# Side-chain changes in a minibinder for a Streptomyces sigma factor domain protein

The target is the RNA polymerase sigma factor 70 region 4 type 2 domain-containing protein from Streptomyces.

Target sequence: MASWVDARGAYRMVLERIVLLSDKQREVMGRCAIAGQPLGDAAKEMGIKAATARVHLCRARQALEDVHEQLRELGVIDTSEGRQ

Starting binder: KRKKRLKLFDIHLRTAPAESDEELDEILEELLELMDENFDDEEIEAAEEAAGGGDGKYKQSIYLLFRMFFS

The two are predicted to dock like this:
């Protein structure tokens, strides 16, 4: 497999995908996944329903999972995990 | 601890995209500094060893970011 994506390019891919998240997706991700804030508390502080916050978090995680898969397939972050 | 991780995300990851390699490097350096505050020394050392030398800081940052997102 070609390895034209170096570590800098892989890092850029992750950052660019985070930027493409909506503002609410990014905020819920930062509060809940990164800072560990309970989802209900995050929703309350953001002024949205808990179910809405859960959808934002799910969508944000899916987007990052997609990038993780791309980097794994390119061999940048997991050279031994080609078995799927 | 939660405030530091929220500050990391809110300040550094919301200001992307980087338009140039210089901007990307600046974001990387600040991100790594904040990650030192949020991960144990053993976790940082493991990420550094897995990332290797040279451009390993980018791989270290990727490894730690995904660890935060999926752990």
């Amino acid at each position: 497999m070609a390895s034209w994506v170096d570590a800098r390019g892989a890092y850029r891919m992750v950052l660019e995908r985070i930027v493409l998240l909506s503002d609410k997706q990014r905020e819920v991700m930062g509060r809940c996944a990164i800072a560990g804030q309970p989802l209900g508390d995050a929703a309350k502080e953001m002024g949205i329903k808990a179910a809405t916050a859960r959808v934002h978090l799910c969508r944000a995680r899916q987007a990052l999972e997609d990038v993780h898969e791309q980097l794994r397939e390119l061999g940048v972050i997991d050279t031994s995990e080609g078995r799927q | 601890k939660r405030k530091k991780r929220l500050k990391l995300f809110d300040i550094h990851l919301r200001t992307a995209p980087a338009e140039s390699d210089e901007e990307l490097d600046e974001i990387l350096e600040e991100l790594l500094e904040l990650m030192d505050e949020n991960f144990d020394d053993e976790e940082i050392e493991a990420a550094e060893e897995a990332a290797g030398g040279g451009d390993g800081k980018y791989k270290q940052s990727i490894y730690l970011l995904f660890r935060m997102f999926f752990s």

All structures and effects on binding here are computed predictions, presumably reasonable guesses, and none is measured.

## D21E/D25W

Problem: Binder D21 forms salt bridges with target R8 and R12, and binder D25 forms one with R8. Is D21E/D25W predicted to make the binder–target association less stable?

Solution: Yes, the modelled association becomes less stable, and no reliable pose emerges. Tryptophan removes a negative charge and glutamate lengthens the other side chain, so the pairing with the arginines may suffer.

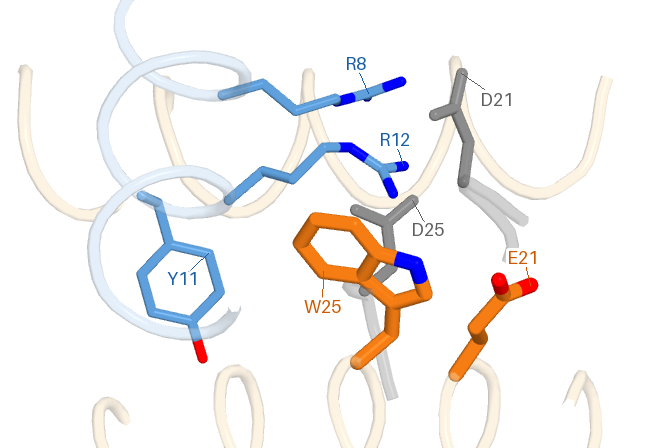
D21E/D25W laid onto the earlier pose near target R8, Y11 and R12, with old side chains gray, new ones orange and target residues blue. The close-ups each come from a single predicted structure, whose polar contacts are dashed; a bond that most other predictions lack is treated as absent in the text.

## R5K/F9H/I62M

Problem: Binder R5 rests on target I34 and A35, F9 on target M29, G30 and I34, and I62 on target A10, Y11 and I77. Is R5K/F9H/I62M predicted to be a stronger or weaker binder than the running best?

Solution: Weaker in the prediction, with its placement uncertain. Polar histidine may suit the greasy patch around target M29 poorly, though any of these changes could be responsible.

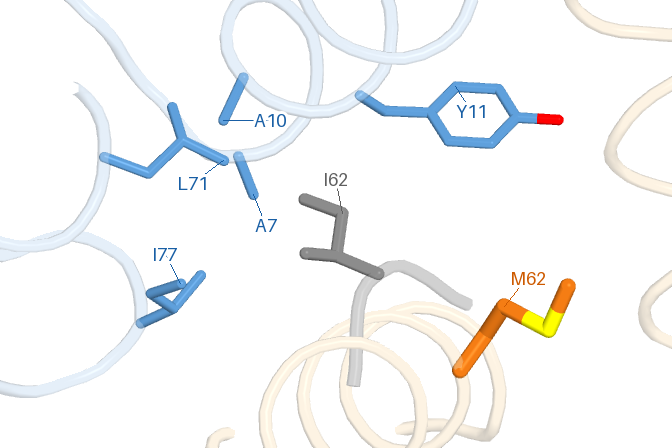
I62M laid onto the earlier pose, with target A10, Y11 and I77.

## P17L/L31A/Q60A

Problem: Binder P17 touches target V19, binder L31 touches target Y11, and binder Q60 has no consistent partner. Will the target be bound less tightly in the model after P17L/L31A/Q60A?

Solution: Yes, less tightly, and the modelled complex is unreliable. Alanine at binder position 31 may leave a gap beside target Y11.

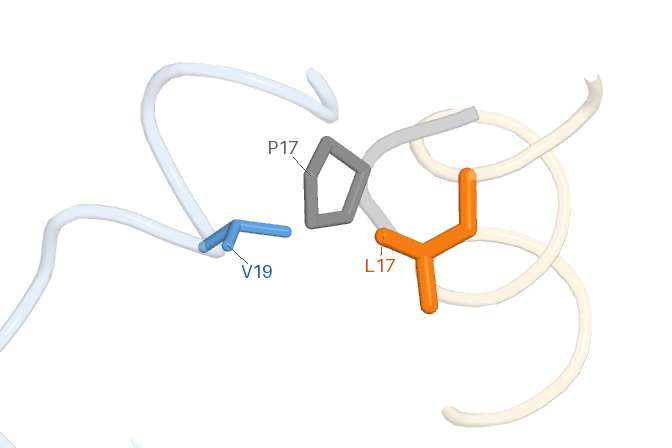
P17L beside target V19.

## L6H/I27F

Problem: Binder L6 lies against target A35, while binder I27 grazes target Y11 and L15. Is L6H/I27F predicted to be a stronger binder?

Solution: No, it is predicted to be weaker and finds no dependable pose. Histidine may spoil a nonpolar contact, or phenylalanine may crowd its neighbours.

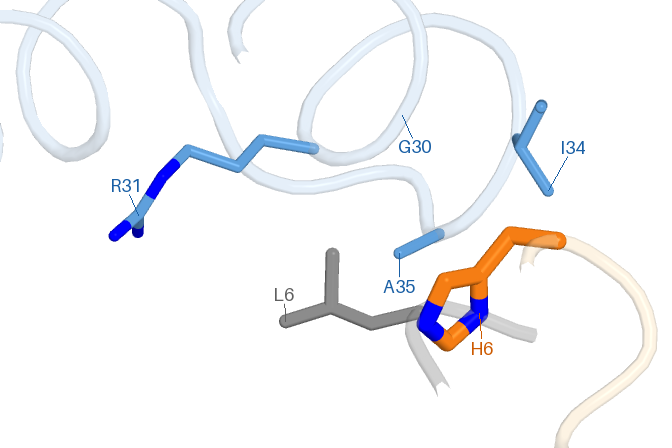
L6H laid onto the earlier pose, near target G30, I34 and A35.

## K1S/F69I

Problem: Binder K1 makes no lasting target contact, while binder F69 sits against target I18, M29, I34 and L64. Does K1S/F69I make the computed association less stable?

Solution: No, the computed association becomes more stable, and this variant becomes the running best. Binder I69 keeps target M29 and L64 and adds a backbone hydrogen bond to target R61; binder S1 stays clear. Binder K59 gains a hydrogen bond to the backbone of target V76, although some packing elsewhere disappears. The smaller isoleucine may let the binder's fourth helix seat better, but its effect cannot be separated from K1S.

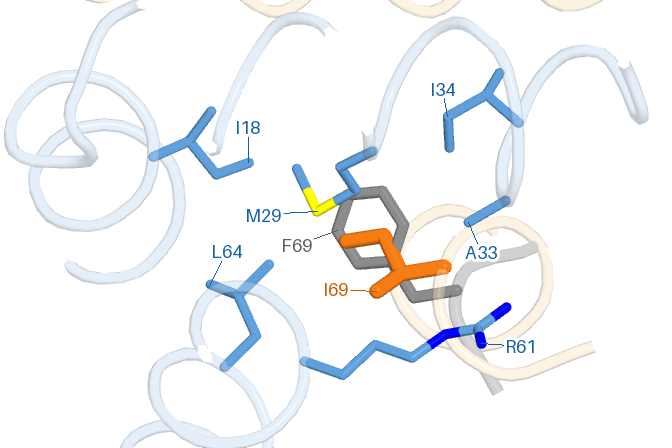
F69I among target I18, M29, I34, R61 and L64.

## L24Y/D55L/F66H

Problem: Binder L24 contacts target R8, Y11 and R12, D55 brushes target A7, and F66 nestles against target V14, L64 and H68. Is L24Y/D55L/F66H expected to bind more strongly or more weakly than the running best?

Solution: Much more weakly, by prediction, with no trustworthy pose. Histidine may be too polar for the largely hydrophobic site around binder position 66, and tyrosine too bulky at 24.

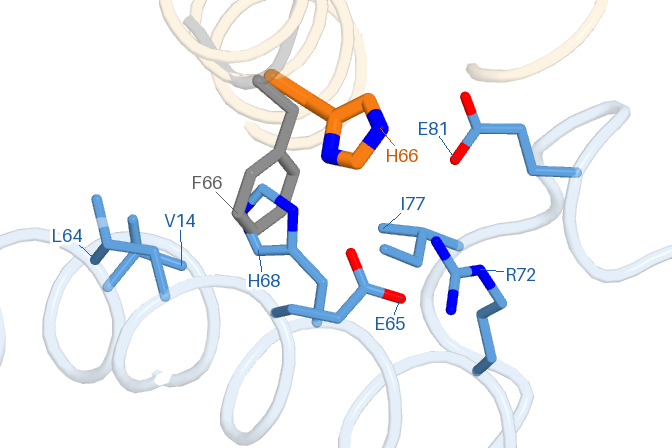
F66H with target V14, L64, H68 and I77.

## I62A/F66W/F70M

Problem: Binder I62 meets target A10 and Y11, F66 meets target V14, L64 and H68, and F70 meets target R61, L64 and E65. Will the target be bound less tightly in the model after I62A/F66W/F70M?

Solution: Yes, far less tightly, and the model cannot place the binder with confidence. All three side chains remain hydrophobic, which suggests that shape also matters along this helix.

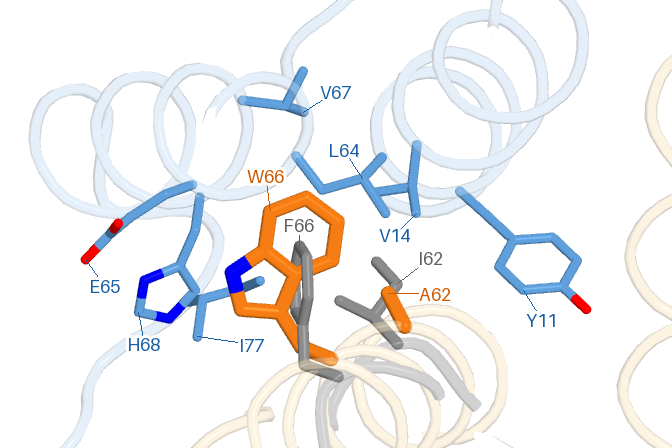
F66W and I62A near target Y11, V14, L64 and H68.

## L6A/D21Q/F66L

Problem: Binder L6 touches target G30 and A35, D21 pairs with target R8 and R12, and F66 contacts target V14, L64 and H68. Is L6A/D21Q/F66L predicted to be a stronger binder?

Solution: No, it is predicted to be much weaker, with an unresolved binding mode. Glutamine cannot form salt bridges, and the other changes shrink nonpolar side chains, so several losses may add up.

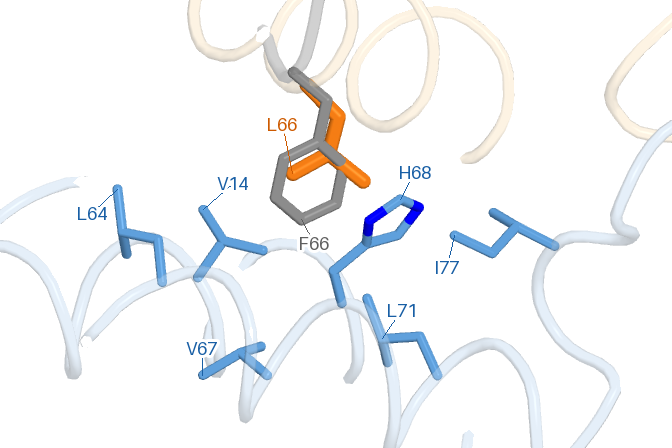
F66L with target V14, L64, H68 and I77.

## R2I/F9W/P17Y

Problem: Binder R2 touches target A35 and hydrogen-bonds to its backbone, and F9 covers target I18, M29, G30 and I34. Binder P17 now has no regular contact. Is R2I/F9W/P17Y predicted to make the association less stable?

Solution: No, the predicted association becomes far more stable, and these changes are carried forward. Binder W9 covers the same residues as F9, I2 still touches target A35 without the hydrogen bond, and Y17 skims target V19. Binder R5 gains a hydrogen bond to the backbone of target I34, while binder L6 and L13 lose some packing. The broader tryptophan ring may fill its patch better, though the credit belongs to the set.

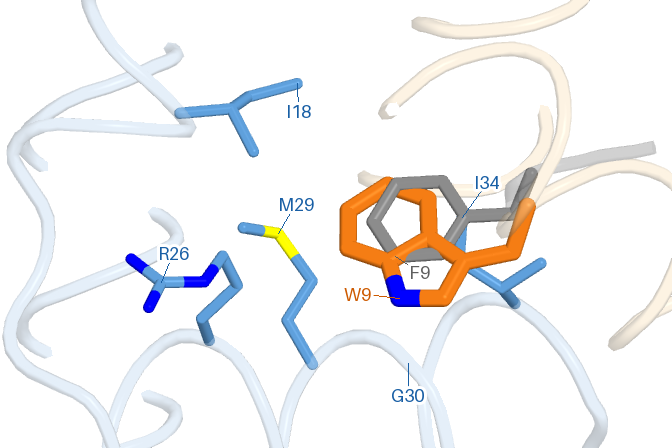
F9W against target I18, M29, G30 and I34.

## D21E/M68V/F70M

Problem: Binder D21 bridges target R8 and R12, M68 leans on target I34, and F70 lies on target L64, E65 and H68. Is D21E/M68V/F70M predicted to be stronger or weaker than the running best?

Solution: Much weaker in the prediction, and its position on the target is doubtful. Glutamate keeps the charge but may misplace it, valine may fall short of target I34, and methionine lacks a flat ring.

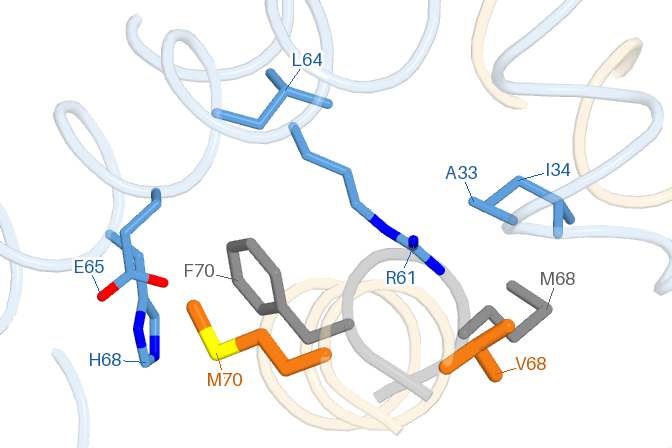
F70M and M68V near target I34, L64, E65 and H68.

## A50L/I69V

Problem: Binder A50 only just reaches target D78. Binder I69 contacts target M29 and L64, and its backbone hydrogen-bonds to target R61. Will the target be bound less tightly in the model after A50L/I69V?

Solution: Yes, the modelled binding is far looser. Yet both new residues keep the old contacts, and binder Y58 even gains a hydrogen bond to target R8. The contacts do not explain this result.

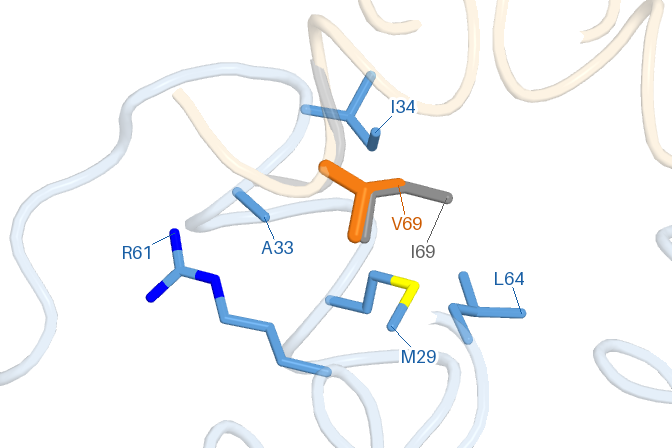
I69V beside target M29, R61 and L64.

## L28M/K59L/F70W

Problem: Binder L28 touches target Y11, K59 touches target A7 and hydrogen-bonds to the backbone of target V76, and F70 rests on target L64, E65 and H68. Is L28M/K59L/F70W predicted to be a stronger binder?

Solution: No, it is predicted to bind about as well, so the running best stands. Binder M28 keeps target Y11, L59 loses the hydrogen bond, and W70 adds target R61. Binder F66 leaves target L64, and binder S71 loses its bond to target R61. Gains and losses may cancel.

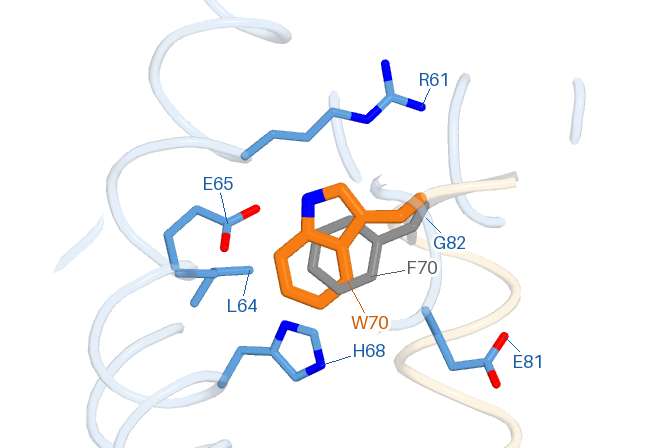
F70W with target R61, L64, E65 and H68.

## L28H/A46E

Problem: Binder L28 sits against target Y11, and binder A46 has no stable target contact. Does L28H/A46E make the computed association less stable?

Solution: No, computed stability is about the same, and the changes are not kept. Binder H28 still contacts target Y11, and E46 finds no partner. Binder A16 and Y17 gain packing, while binder R5 loses its hydrogen bond. Position 28 appears to tolerate a polar ring.

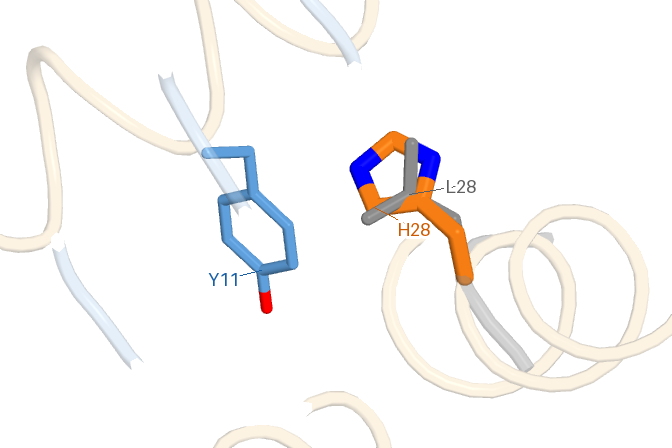
L28H beside target Y11.

## A16I/E49S/I69A

Problem: Binder A16 grazes target L15 and V19, E49 has no steady partner, and I69 engages target M29, R61 and L64. Is A16I/E49S/I69A predicted to be stronger or weaker than the running best?

Solution: Much weaker by prediction, with no convincing pose. Alanine may underfill the space between target M29 and L64, or isoleucine may crowd binder position 16.

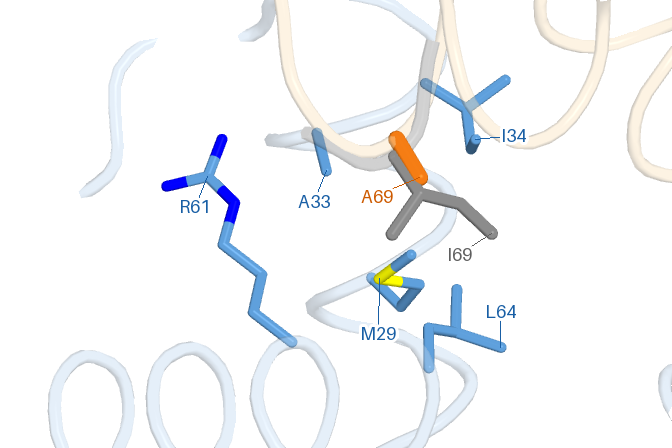
I69A near target M29, R61 and L64.

## I11T/L28H/S71N

Problem: Binder I11 makes no persistent contact, L28 touches target Y11, and the backbone of binder S71 hydrogen-bonds to target R61. Will the target be bound less tightly in the model after I11T/L28H/S71N?

Solution: No, the model has it bound more tightly, and this is the new running best. Binder T11 stays off the target, while H28 and N71 only brush target Y11 and R61, respectively. Binder L31 and F70 now pack against those same residues, so the benefit may be indirect. L28H with A46E made little difference, which hints at a role for I11T or S71N.

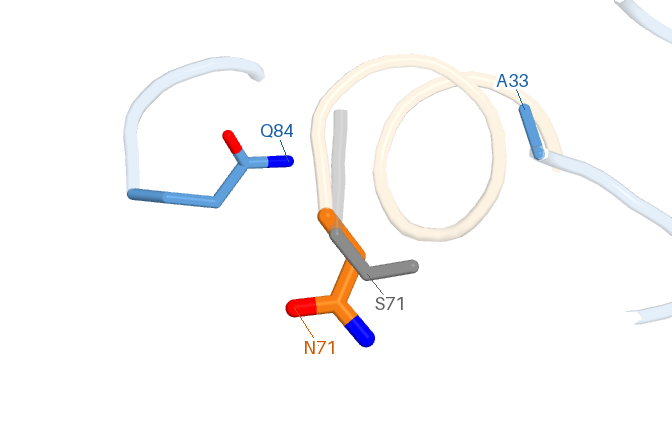
S71N with target A33 and Q84.

## L13F/A16L/Y63H

Problem: Binder L13 lightly touches target L15, I18 and R26, A16 lightly touches target L15 and V19, and Y63 has no regular partner. Is L13F/A16L/Y63H predicted to be a stronger binder?

Solution: No, it is predicted to be much weaker. Binder F13 packs against target I18 and R26 and binder L16 against target L15 and V19, while H63 stays clear. However, binder L24 loses target Y11. The added bulk may shift the binder away from a more valuable contact.

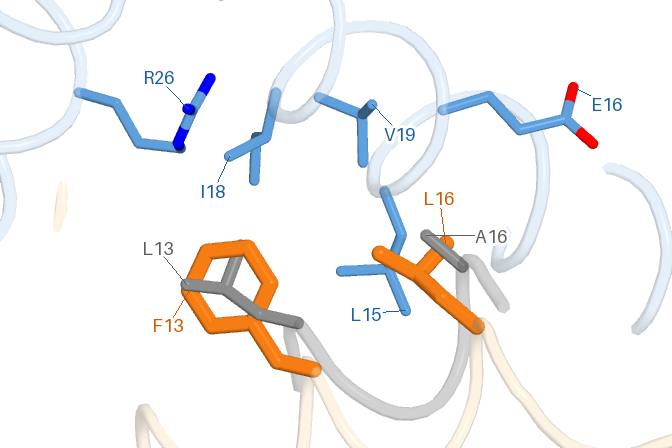
L13F and A16L near target L15, I18, V19 and R26.

## L13Y/L31Q/I69W

Problem: Binder L13 skims target L15, I18 and R26, L31 rests on target Y11, and I69 engages target M29, R61 and L64. Is L13Y/L31Q/I69W predicted to make the association less stable?

Solution: Yes, the predicted association becomes far less stable, and no pose is credible. Tryptophan may overfill the site around binder position 69, tyrosine may crowd position 13, and glutamine removes a nonpolar partner of target Y11.

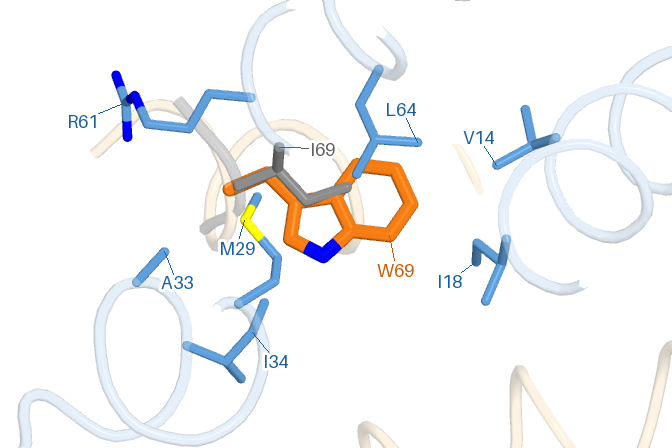
I69W among target I18, M29, I34, R61 and L64.

## What the predictions favor

The overall best design carries K1S/R2I/F9W/I11T/P17Y/L28H/F69I/S71N. It is predicted to bind far better than the start, with a confidently modelled interface.

Final binder: SIKKRLKLWDTHLRTAYAESDEELDEIHEELLELMDENFDDEEIEAAEEAAGGGDGKYKQSIYLLFRMIFN

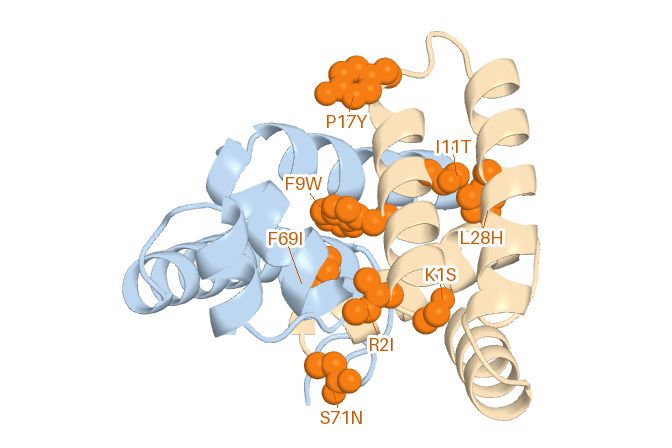
The final complex, with the target pale blue, the binder pale orange and side chains that differ from the start as orange spheres.

Every variant combined changes, so preferences at single positions are inferences.

On the binder's first helix, the predictions favor a large aromatic, W9, over target I18, M29, G30 and I34. Binder I2 and L6 supply nonpolar contact with target A35, and binder R5 hydrogen-bonds to the backbone of target I34.

Target R8 and R12 appear to want short acidic partners, supplied by binder D21 and D25. Target Y11 is a hub: binder L24, L31, Y58, S61 and I62 pack around it, and binder H12 and T15 hydrogen-bond to it.

On the binder's fourth helix, the predictions favor closely fitted hydrophobic side chains. These are F66 against target V14, V67, H68, L71 and I77, M68 against target I34, I69 against target M29 and L64, and an aromatic at 70 over target R61, L64, E65 and H68.

The predictions argue against replacing binder D21 or F66, putting histidine at binder position 9, and using alanine, valine or tryptophan at 69. They also disfavor extra bulk at binder positions 13 and 16, even where it adds contacts.